The binder covers a mostly helical surface of a sigma-70 family RNA polymerase sigma factor from Pontibacillus, where charged side chains surround exposed aromatic and aliphatic ones. It is a nanobody of 113 residues, numbered sequentially rather than by an antibody scheme. All structures and binding effects are computed, not measured.

Target: MKKKRSLDDYYEAYAQDVYRYLLFLSKDVETVKDCLQETFFRAYLHVEELSDEKVKPWLFRVARNVWIDYKRKNSRVHPYDGIFDQEDTKALLPIDALLVKERLQTTLTHIEQLSDQQKQAIVLVGIHELSQAEAASVLGISPGHLRIVLFRARKALRQKEREIEDG

Starting binder: EVQLVESGGGVVQPGGSLRLSCVASRINFANAFMAWYRQTPGNQRDWLATIDDDGNTKYADSVKGRFTVSRDNAKNTVYLQMNSLRPEDTALYYCRDLINGYWGQGTLVTVSS

Predicted structure:
């Protein structure tokens, strides 16, 4: 029988990736922390009810919806107290945070010139390593459509002075 | 406004069968993860089954082999086929959208002789 992963296991595995995705969407660390807590609170409610292989794409879809809701209703009182934090969520160690931030900012500068859909596709597939089918599901488009979006995004990035490590 | 409307509850004898339906409106149902829960008086809601956007299913041990969840995306409907019903299956049954957190109103199932 396969070992059942706990919420702590999923938080450890995915909290950093979800944080980075939310930071891409929001650009505001305090909003990202609020949305991250809400995302994993909803995950707490459902972790036992999902197949292991579907938890990651489900988390990203929930995170996106949480951010959309937050953006629309930022003046409302939230229904949750933000009660789950099984691991002290650290974005990164101080020195690693600086180095990753500089590298991320360079990549984001080049990505920022892409359309919103292209940006999200690159981030989900390239940085968070979702399959194209998983990323298509998060974005609510067909896998065939996602392939076209990715092709155009990658072509645009190749035409700019961006730093990419080939192999 | 999102609505989930359960139906199909009723009274059935032990060993009998019942099919519940949950019709969803104003959500992207094709991409939804849908689940069924039940609640007895004085207890929290217990998860029973999930069906994801690809049609894959997962079941709680208490209902494996007796209950089957399915979906019809053309009708924005998720179903729970309940077979070999037992008195302990008596409960208020709810469907839920696991991505957005919406609940239905519930439909009552009573299993008694």
């Amino acid at each position: 029988m396969k070992k059942k992963r706990s919420l702590d296991d999923y938080y450890e595995a995915y909290a950093q990736d979800v944080y980075r995705y939310l930071l891409f969407l929001s650009k505001d660390v305090e909003t990202v922390k609020d949305c991250l807590q809400e995302t994993f609170f909803r995950a707490y409610l459902h972790v036992e009810e999902l197949s292991d292989e579907k938890v990651k794409p489900w988390l990203f879809r929930v995170a996106r919806n949480v951010w959309i809701d937050y953006k629309r209703k930022n003046s409302r009182v939230h229904p949750y107290d933000g009660i789950f934090d099984q691991e002290d969520t650290k974005a990164l160690l101080p020195i690693d945070a600086l180095l990753v931030k500089e590298r991320l900012q360079t990549t984001l500068t080049h990505i920022e010139q892409l359309s919103d859909q292209q940006k999200q596709a690159i981030v989900l597939v390239g940085i968070h390593e979702l399959s194209q089918a998983e990323a298509a599901s998060v974005l609510g488009i067909s896998p065939g459509h996602l392939r076209i979006v990715l092709f155009r995004a990658r072509k645009a990035l190749r035409q700019k002075e961006r730093e990419i490590e080939d192999g | 406004e999102v609505q989930l409307v359960e139906s199909g509850g009723g009274v059935v004898q032990p060993g009998g069968s019942l099919r519940l339906s949950c019709v969803a409106s104003r959500i992207n149902f094709a991409n939804a993860f849908m689940a069924w829960y039940r609640q007895t008086p004085g207890n929290q809601r217990d998860w029973l089954a999930t069906i994801d956007d690809d049609g894959n299913t997962k079941y709680a041990d208490s209902v494996k082999g007796r209950f089957t969840v399915s979906r019809d995306n053309a009708k924005n409907t998720v179903y729970l086929q309940m077979n070999s019903l037992r008195p302990e299956d008596t409960a208020l049954y709810y469907c839920r959208d696991l991505i957005n957190g919406y609940w239905g109103q519930g439909t009552l199932v009573t299993v008694s002789s």

Initially, binder F33 lies against target L50, K54 and W58, while binder Y37, W47 and T50 surround target E49. Substitutions always refer to the binder. Each mutant is built on and compared with the reference, the best design so far.

## Mutant 1

With N31F+N56G+N100H, the binder is predicted to bind more tightly. In CDR1, F31 keeps the backbone hydrogen bond to target R61 and adds packing against S137, G140 and I141. G56 loses a marginal contact with target K54, and H100 loses the asparagine's hydrogen bond to target N65. The added ring is the likeliest benefit, although it is not isolated. All three substitutions enter the reference.

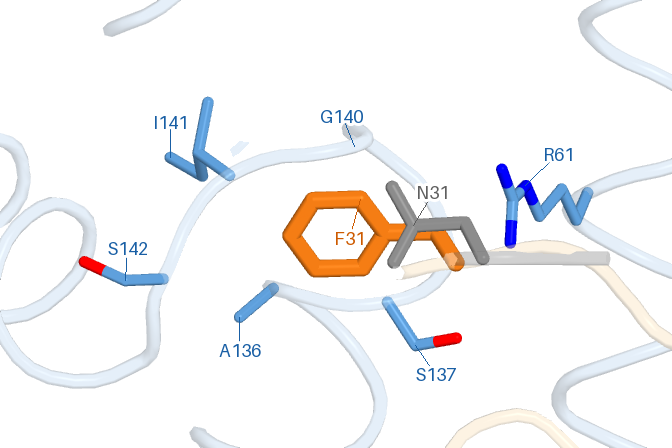
N31F near target R61, S137, G140 and I141, with the old side chain gray, the new one orange and target residues blue. In every panel, a dashed line is a polar contact in that particular model; the text counts only contacts that most of the models share.

## Mutant 2

Predicted affinity after K58R stands about level with that of the reference. This CDR2 arginine still touches target L50 and bonds to the E48 backbone, but loses the bond to the L50 backbone and gains contact with K4. Either side chain puts positive charge near target K4, which may explain the similarity. K58 stays.

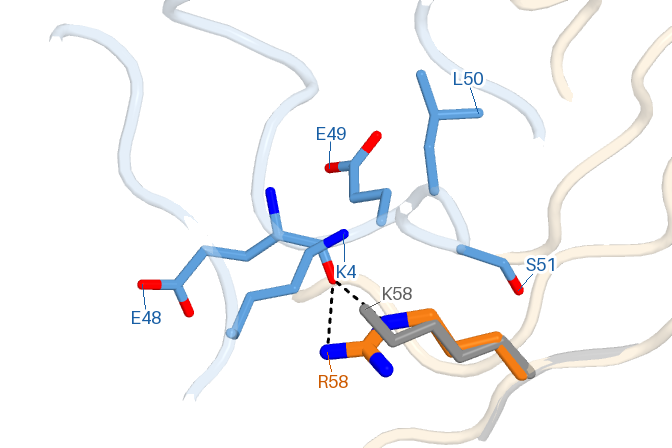
K58R near target K4, E48, E49, L50 and S51.

## Mutant 3

In the D54W mutant, modelled recognition of the target is poorer than in the reference. The CDR2 aspartate's salt bridge to target K54 gives way to a ring contact with A133. Binder D52 takes over from D53 in pairing with that lysine, but the net loss of charge pairing probably outweighs the new packing. D54 stays.

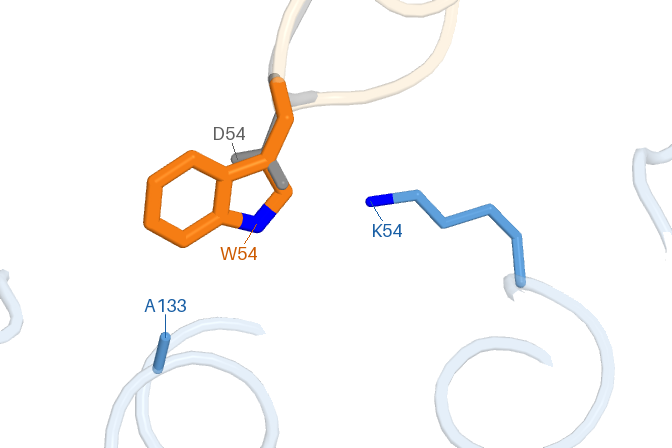
D54W near target K54 and A133.

## Mutant 4

Against the target, F31L+D53E+L98Y is predicted to perform far worse than the reference. The mutant cannot be placed reliably, so its contacts are unknown. The substitutions disturb the F31 ring, the bonds from D53 to target K54 and S137, and the fit of CDR3 L98 beside target H46. Their effects cannot be separated, and none is kept.

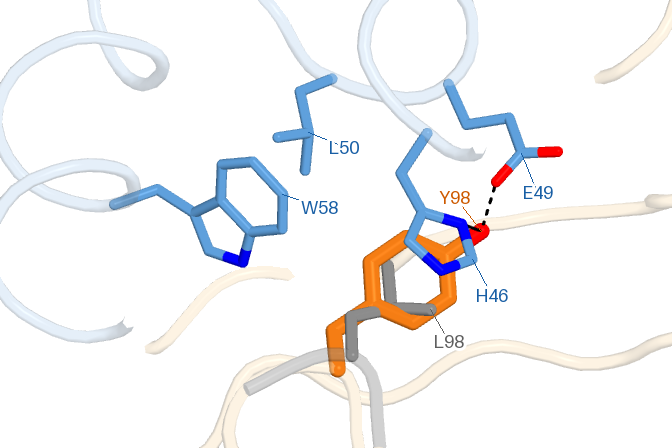
L98Y near target H46, E49, L50 and W58.

## Mutant 5

With G101S, the binder is expected to bind more tightly. The CDR3 glycine has no persistent target contact, whereas serine hydrogen-bonds to target H46. A small hydroxyl side chain seems well suited to reaching the imidazole without crowding it. S101 enters the reference.

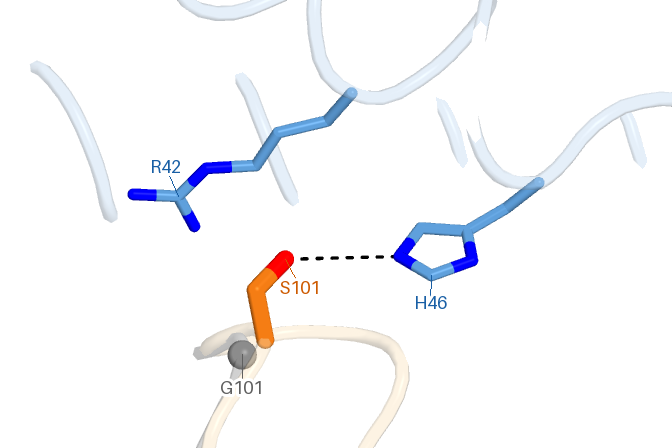
G101S near target R42 and H46.

## Mutant 6

Computed affinity after F33Y+H100T stands above that of the reference. In CDR1, Y33 meets the same target residues as phenylalanine (L50, K54 and W58), and T100, like histidine, only grazes target R42 and N65. Neighbouring binder I99 gains contact with target V62, suggesting a better-seated CDR3. Neither substitution can be credited alone, and both are carried forward.

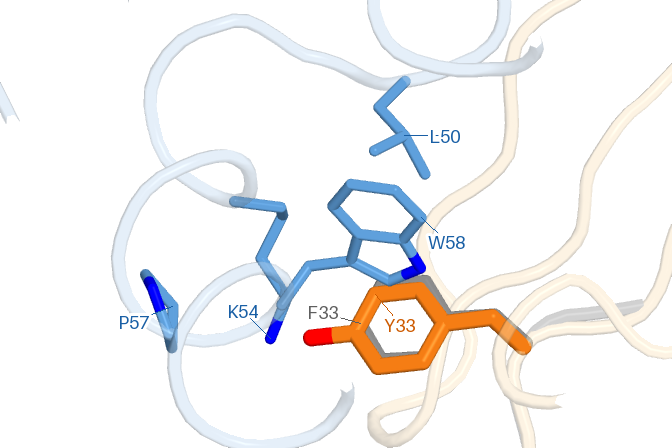
F33Y near target L50, K54, P57 and W58.

## Mutant 7

In the F31Y+Y33F+T100I mutant, predicted recognition is poorer than in the reference. Y31 gains hydrogen bonds to the backbone of target I141 and S142 but loses packing against S137. Positions 33 and 100 keep their previous partners. The contacts do not clearly explain the decline, and the reference is unchanged.

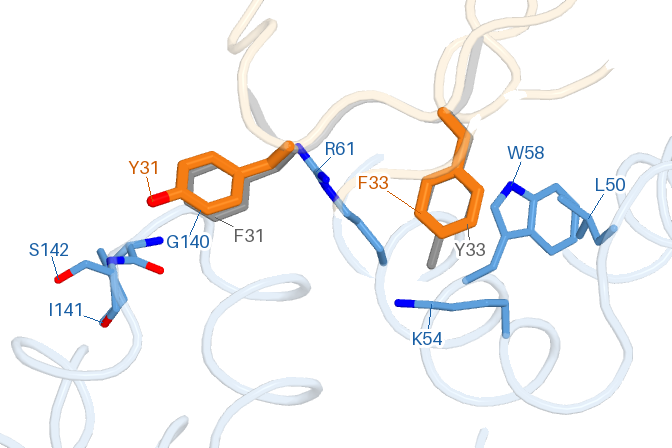
F31Y and Y33F near target L50, K54, W58, R61, G140, I141 and S142.

## Mutant 8

Against the target, D53P performs better than the reference in the prediction. Proline gives up a salt bridge to target K54 and a hydrogen bond to S137, which it now only brushes. Binder D52 forms a salt bridge to K54 instead, while Y33 loses contact with that lysine. Proline may favorably stiffen CDR2 while the flanking aspartates supply the charge, although contacts alone do not explain the gain. P53 enters the reference.

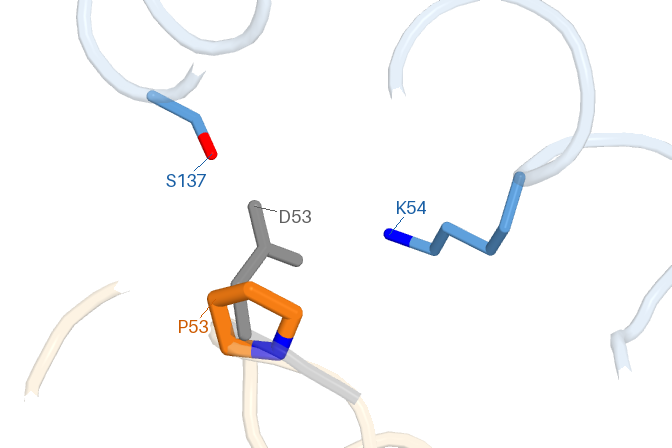
D53P near target K54 and S137.

## Mutant 9

With N28H+R96T, the binder is predicted to bind far less tightly. CDR1 position 28 remains peripheral to target R61 and G140. In CDR3, threonine loses the arginine's packing against target H46, and a new hydrogen bond from binder Y37 to H46 apparently fails to compensate. Loss of R96 is the likelier cause, and neither substitution is kept.

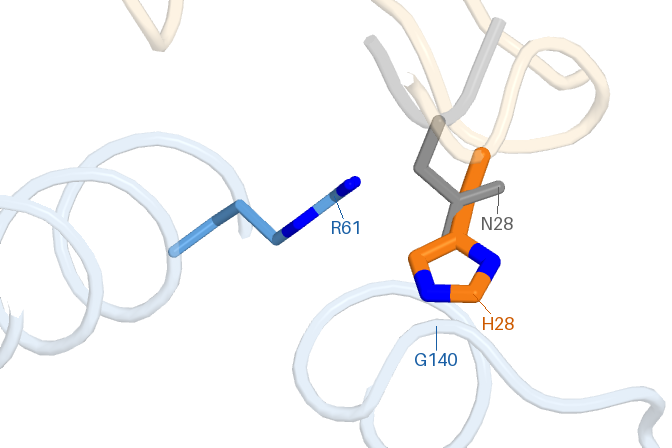
N28H near target R61 and G140.

## Mutant 10

Predicted affinity after F31V+S101M stands below that of the reference. V31 touches target R61 instead of covering S137, G140 and I141. M101 replaces the hydrogen bond to target H46 with packing against R42 and H46. Binder I99 gains a backbone bond to N65 but leaves V62, and R96 loses its packing against H46. Both the smaller CDR1 residue and the altered CDR3 fit may contribute. The reference is unchanged.

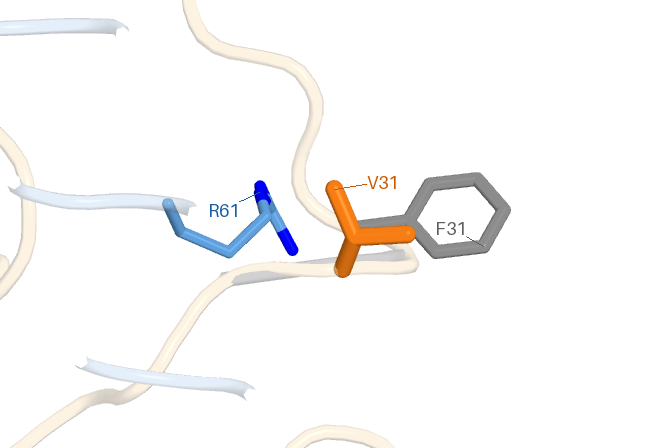
F31V near target R61, with the old binder laid onto the new pose.

## Mutant 11

In the T57I+R96L+L98F mutant, computed recognition is far poorer than in the reference. CDR2 I57 loses a faint contact with target S51, and L96 scarcely reaches target H46. F98 spreads across target H46, E49 and L50 but lacks the backbone bond to W58. Binder Y37 bonds to H46, while S101 loses that bond and I99 leaves W58. The pattern suggests a displaced CDR3, and none of the substitutions is kept.

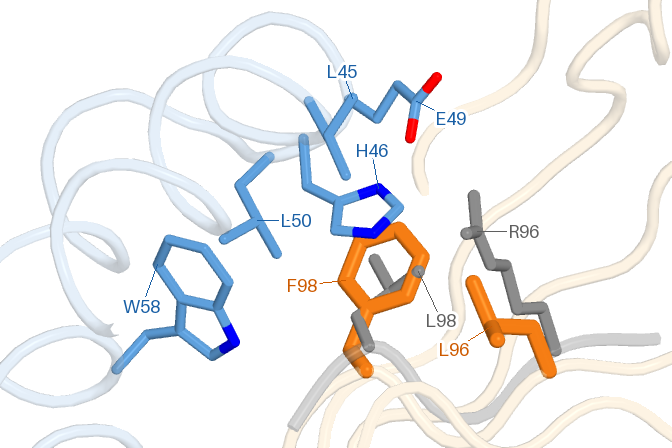
L98F and R96L near target L45, H46, E49, L50 and W58.

## Mutant 12

Against the target, F31Y+Y33N is predicted to perform far worse than the reference. Y31 retains the phenylalanine's packing and adds bonds to target R61, I141 and S142. N33 still touches target L50 and W58, but binder K58 loses its packing against L50. A small amide probably covers this hydrophobic patch poorly, although Y31 may share the cost. The reference is unchanged.

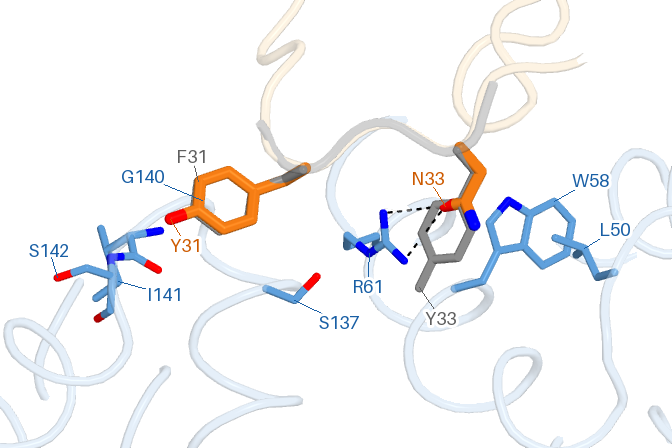
F31Y and Y33N near target L50, W58, R61, S137, G140, I141 and S142.

## Mutant 13

With D54R+I99W, the binder is expected to bind far less tightly. No dependable binding arrangement emerges. Arginine would put like charge beside target K54 in place of a salt bridge, and tryptophan may be too large for the space I99 fills among target W58, R61, V62 and N65. Neither substitution is kept.

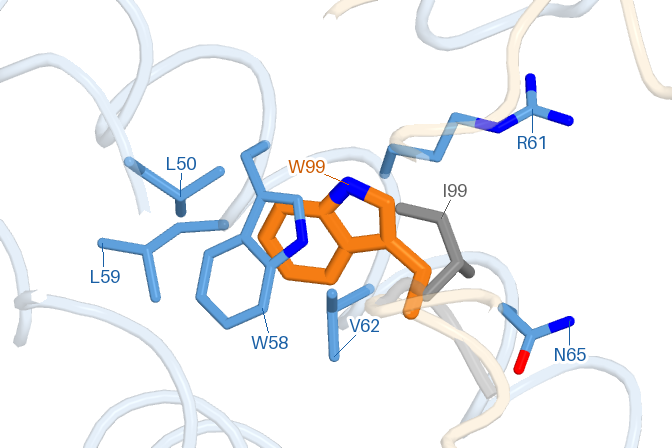
I99W near target L50, W58, L59, R61, V62 and N65, with the mutant laid onto the earlier design's pose.

## Mutant 14

Modelled affinity after Y33M+S101L stands far below that of the reference. M33 still meets target L50 and W58, but without a flat ring. L101 exchanges the hydrogen bond to target H46 for packing against R42 and H46. Binder R96 switches from packing to hydrogen bonding with H46, and I99 leaves V62. The resemblance to the S101M-containing mutant suggests that bulk at 101 unsettles CDR3. The reference is unchanged.

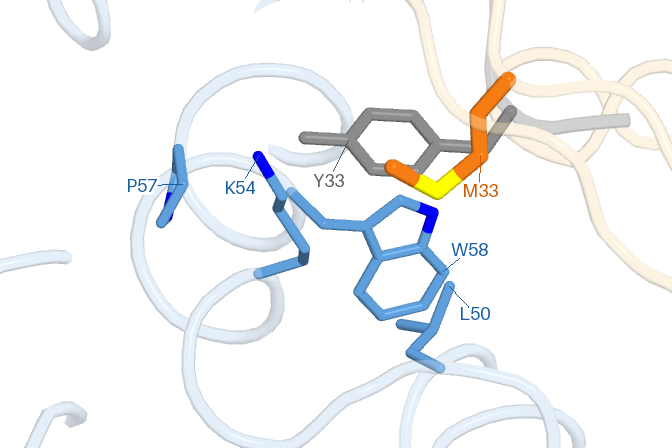
Y33M near target L50, K54, P57 and W58.

## Mutant 15

In the D54Y mutant, predicted recognition is poorer than in the reference. Tyrosine lies against target A133, E134 and S137 but gives up the salt bridge to K54. As with tryptophan, added surface contact seems not to repay the lost charge pair. D54 stays.

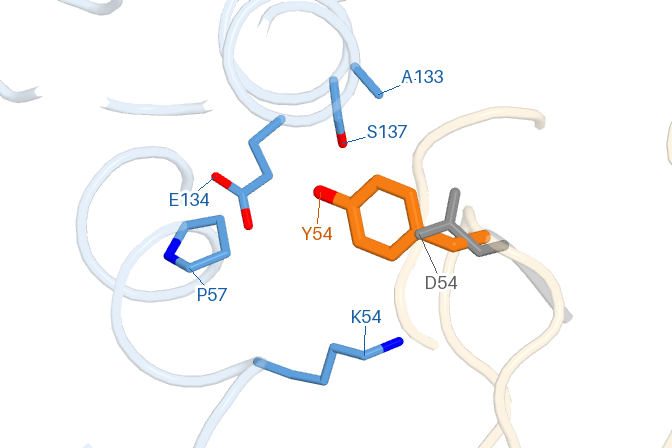
D54Y near target K54, P57, A133, E134 and S137.

## Mutant 16

Against the target, R96Y+I99M+T100Y is computed to perform far worse than the reference. Its position on the target is too uncertain to assign contacts. It replaces R96 beside target H46 and the branched I99 beside W58 and V62, and enlarges the peripheral residue 100. Any of these could disrupt CDR3, and none is kept.

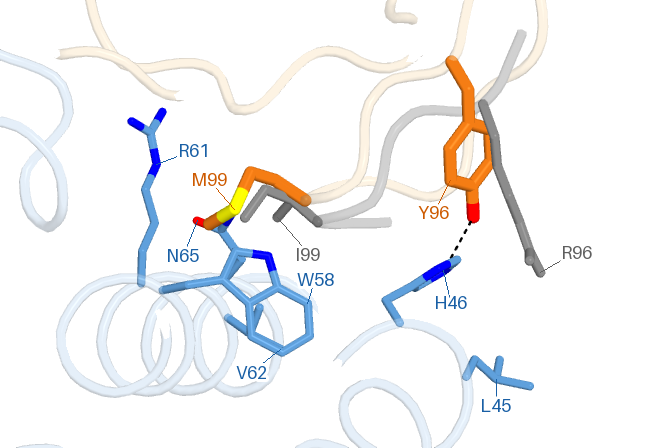
I99M and R96Y near target L45, H46, W58, R61, V62 and N65.

## What the target favors

The best design is mutant 8, which carries N31F+F33Y+D53P+N56G+N100T+G101S and is predicted to bind far better than the starting binder.

Final binder: EVQLVESGGGVVQPGGSLRLSCVASRINFAFAYMAWYRQTPGNQRDWLATIDPDGGTKYADSVKGRFTVSRDNAKNTVYLQMNSLRPEDTALYYCRDLITSYWGQGTLVTVSS

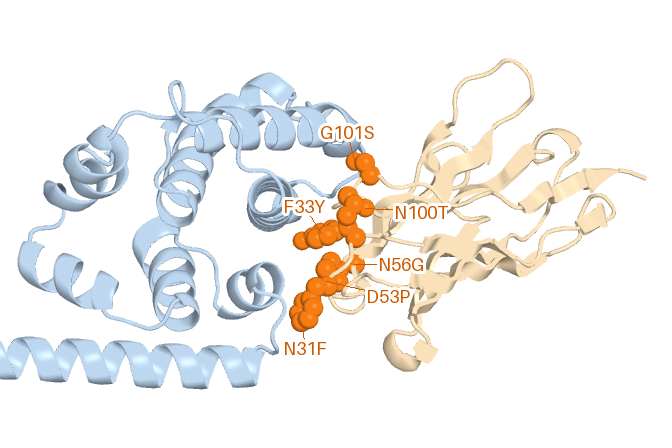
The whole final complex, with the target pale blue, the binder pale orange and side chains that differ from the start as orange spheres.

In CDR1, the predictions favor phenylalanine at 31 over target S137, G140 and I141, and an aromatic ring at 33, here tyrosine, against L50 and W58. In CDR2, they favor aspartates at 52 and 54 facing target K54, with proline between them. Lysine and arginine serve about equally at 58. Binder Y37, W47 and T50 hold target E49, although no substitution tests them.

In CDR3, the favored arrangement places R96, L98 and a small hydrogen-bonding serine at 101 around target H46, with I99 against W58, R61, V62 and N65.

The predictions argue most directly against trading the charge at 54 for an aromatic ring. They also disfavor replacing F31, R96, L98 or I99, removing the ring at 33, and placing large hydrophobic residues at 101, although that evidence comes only from combined substitutions.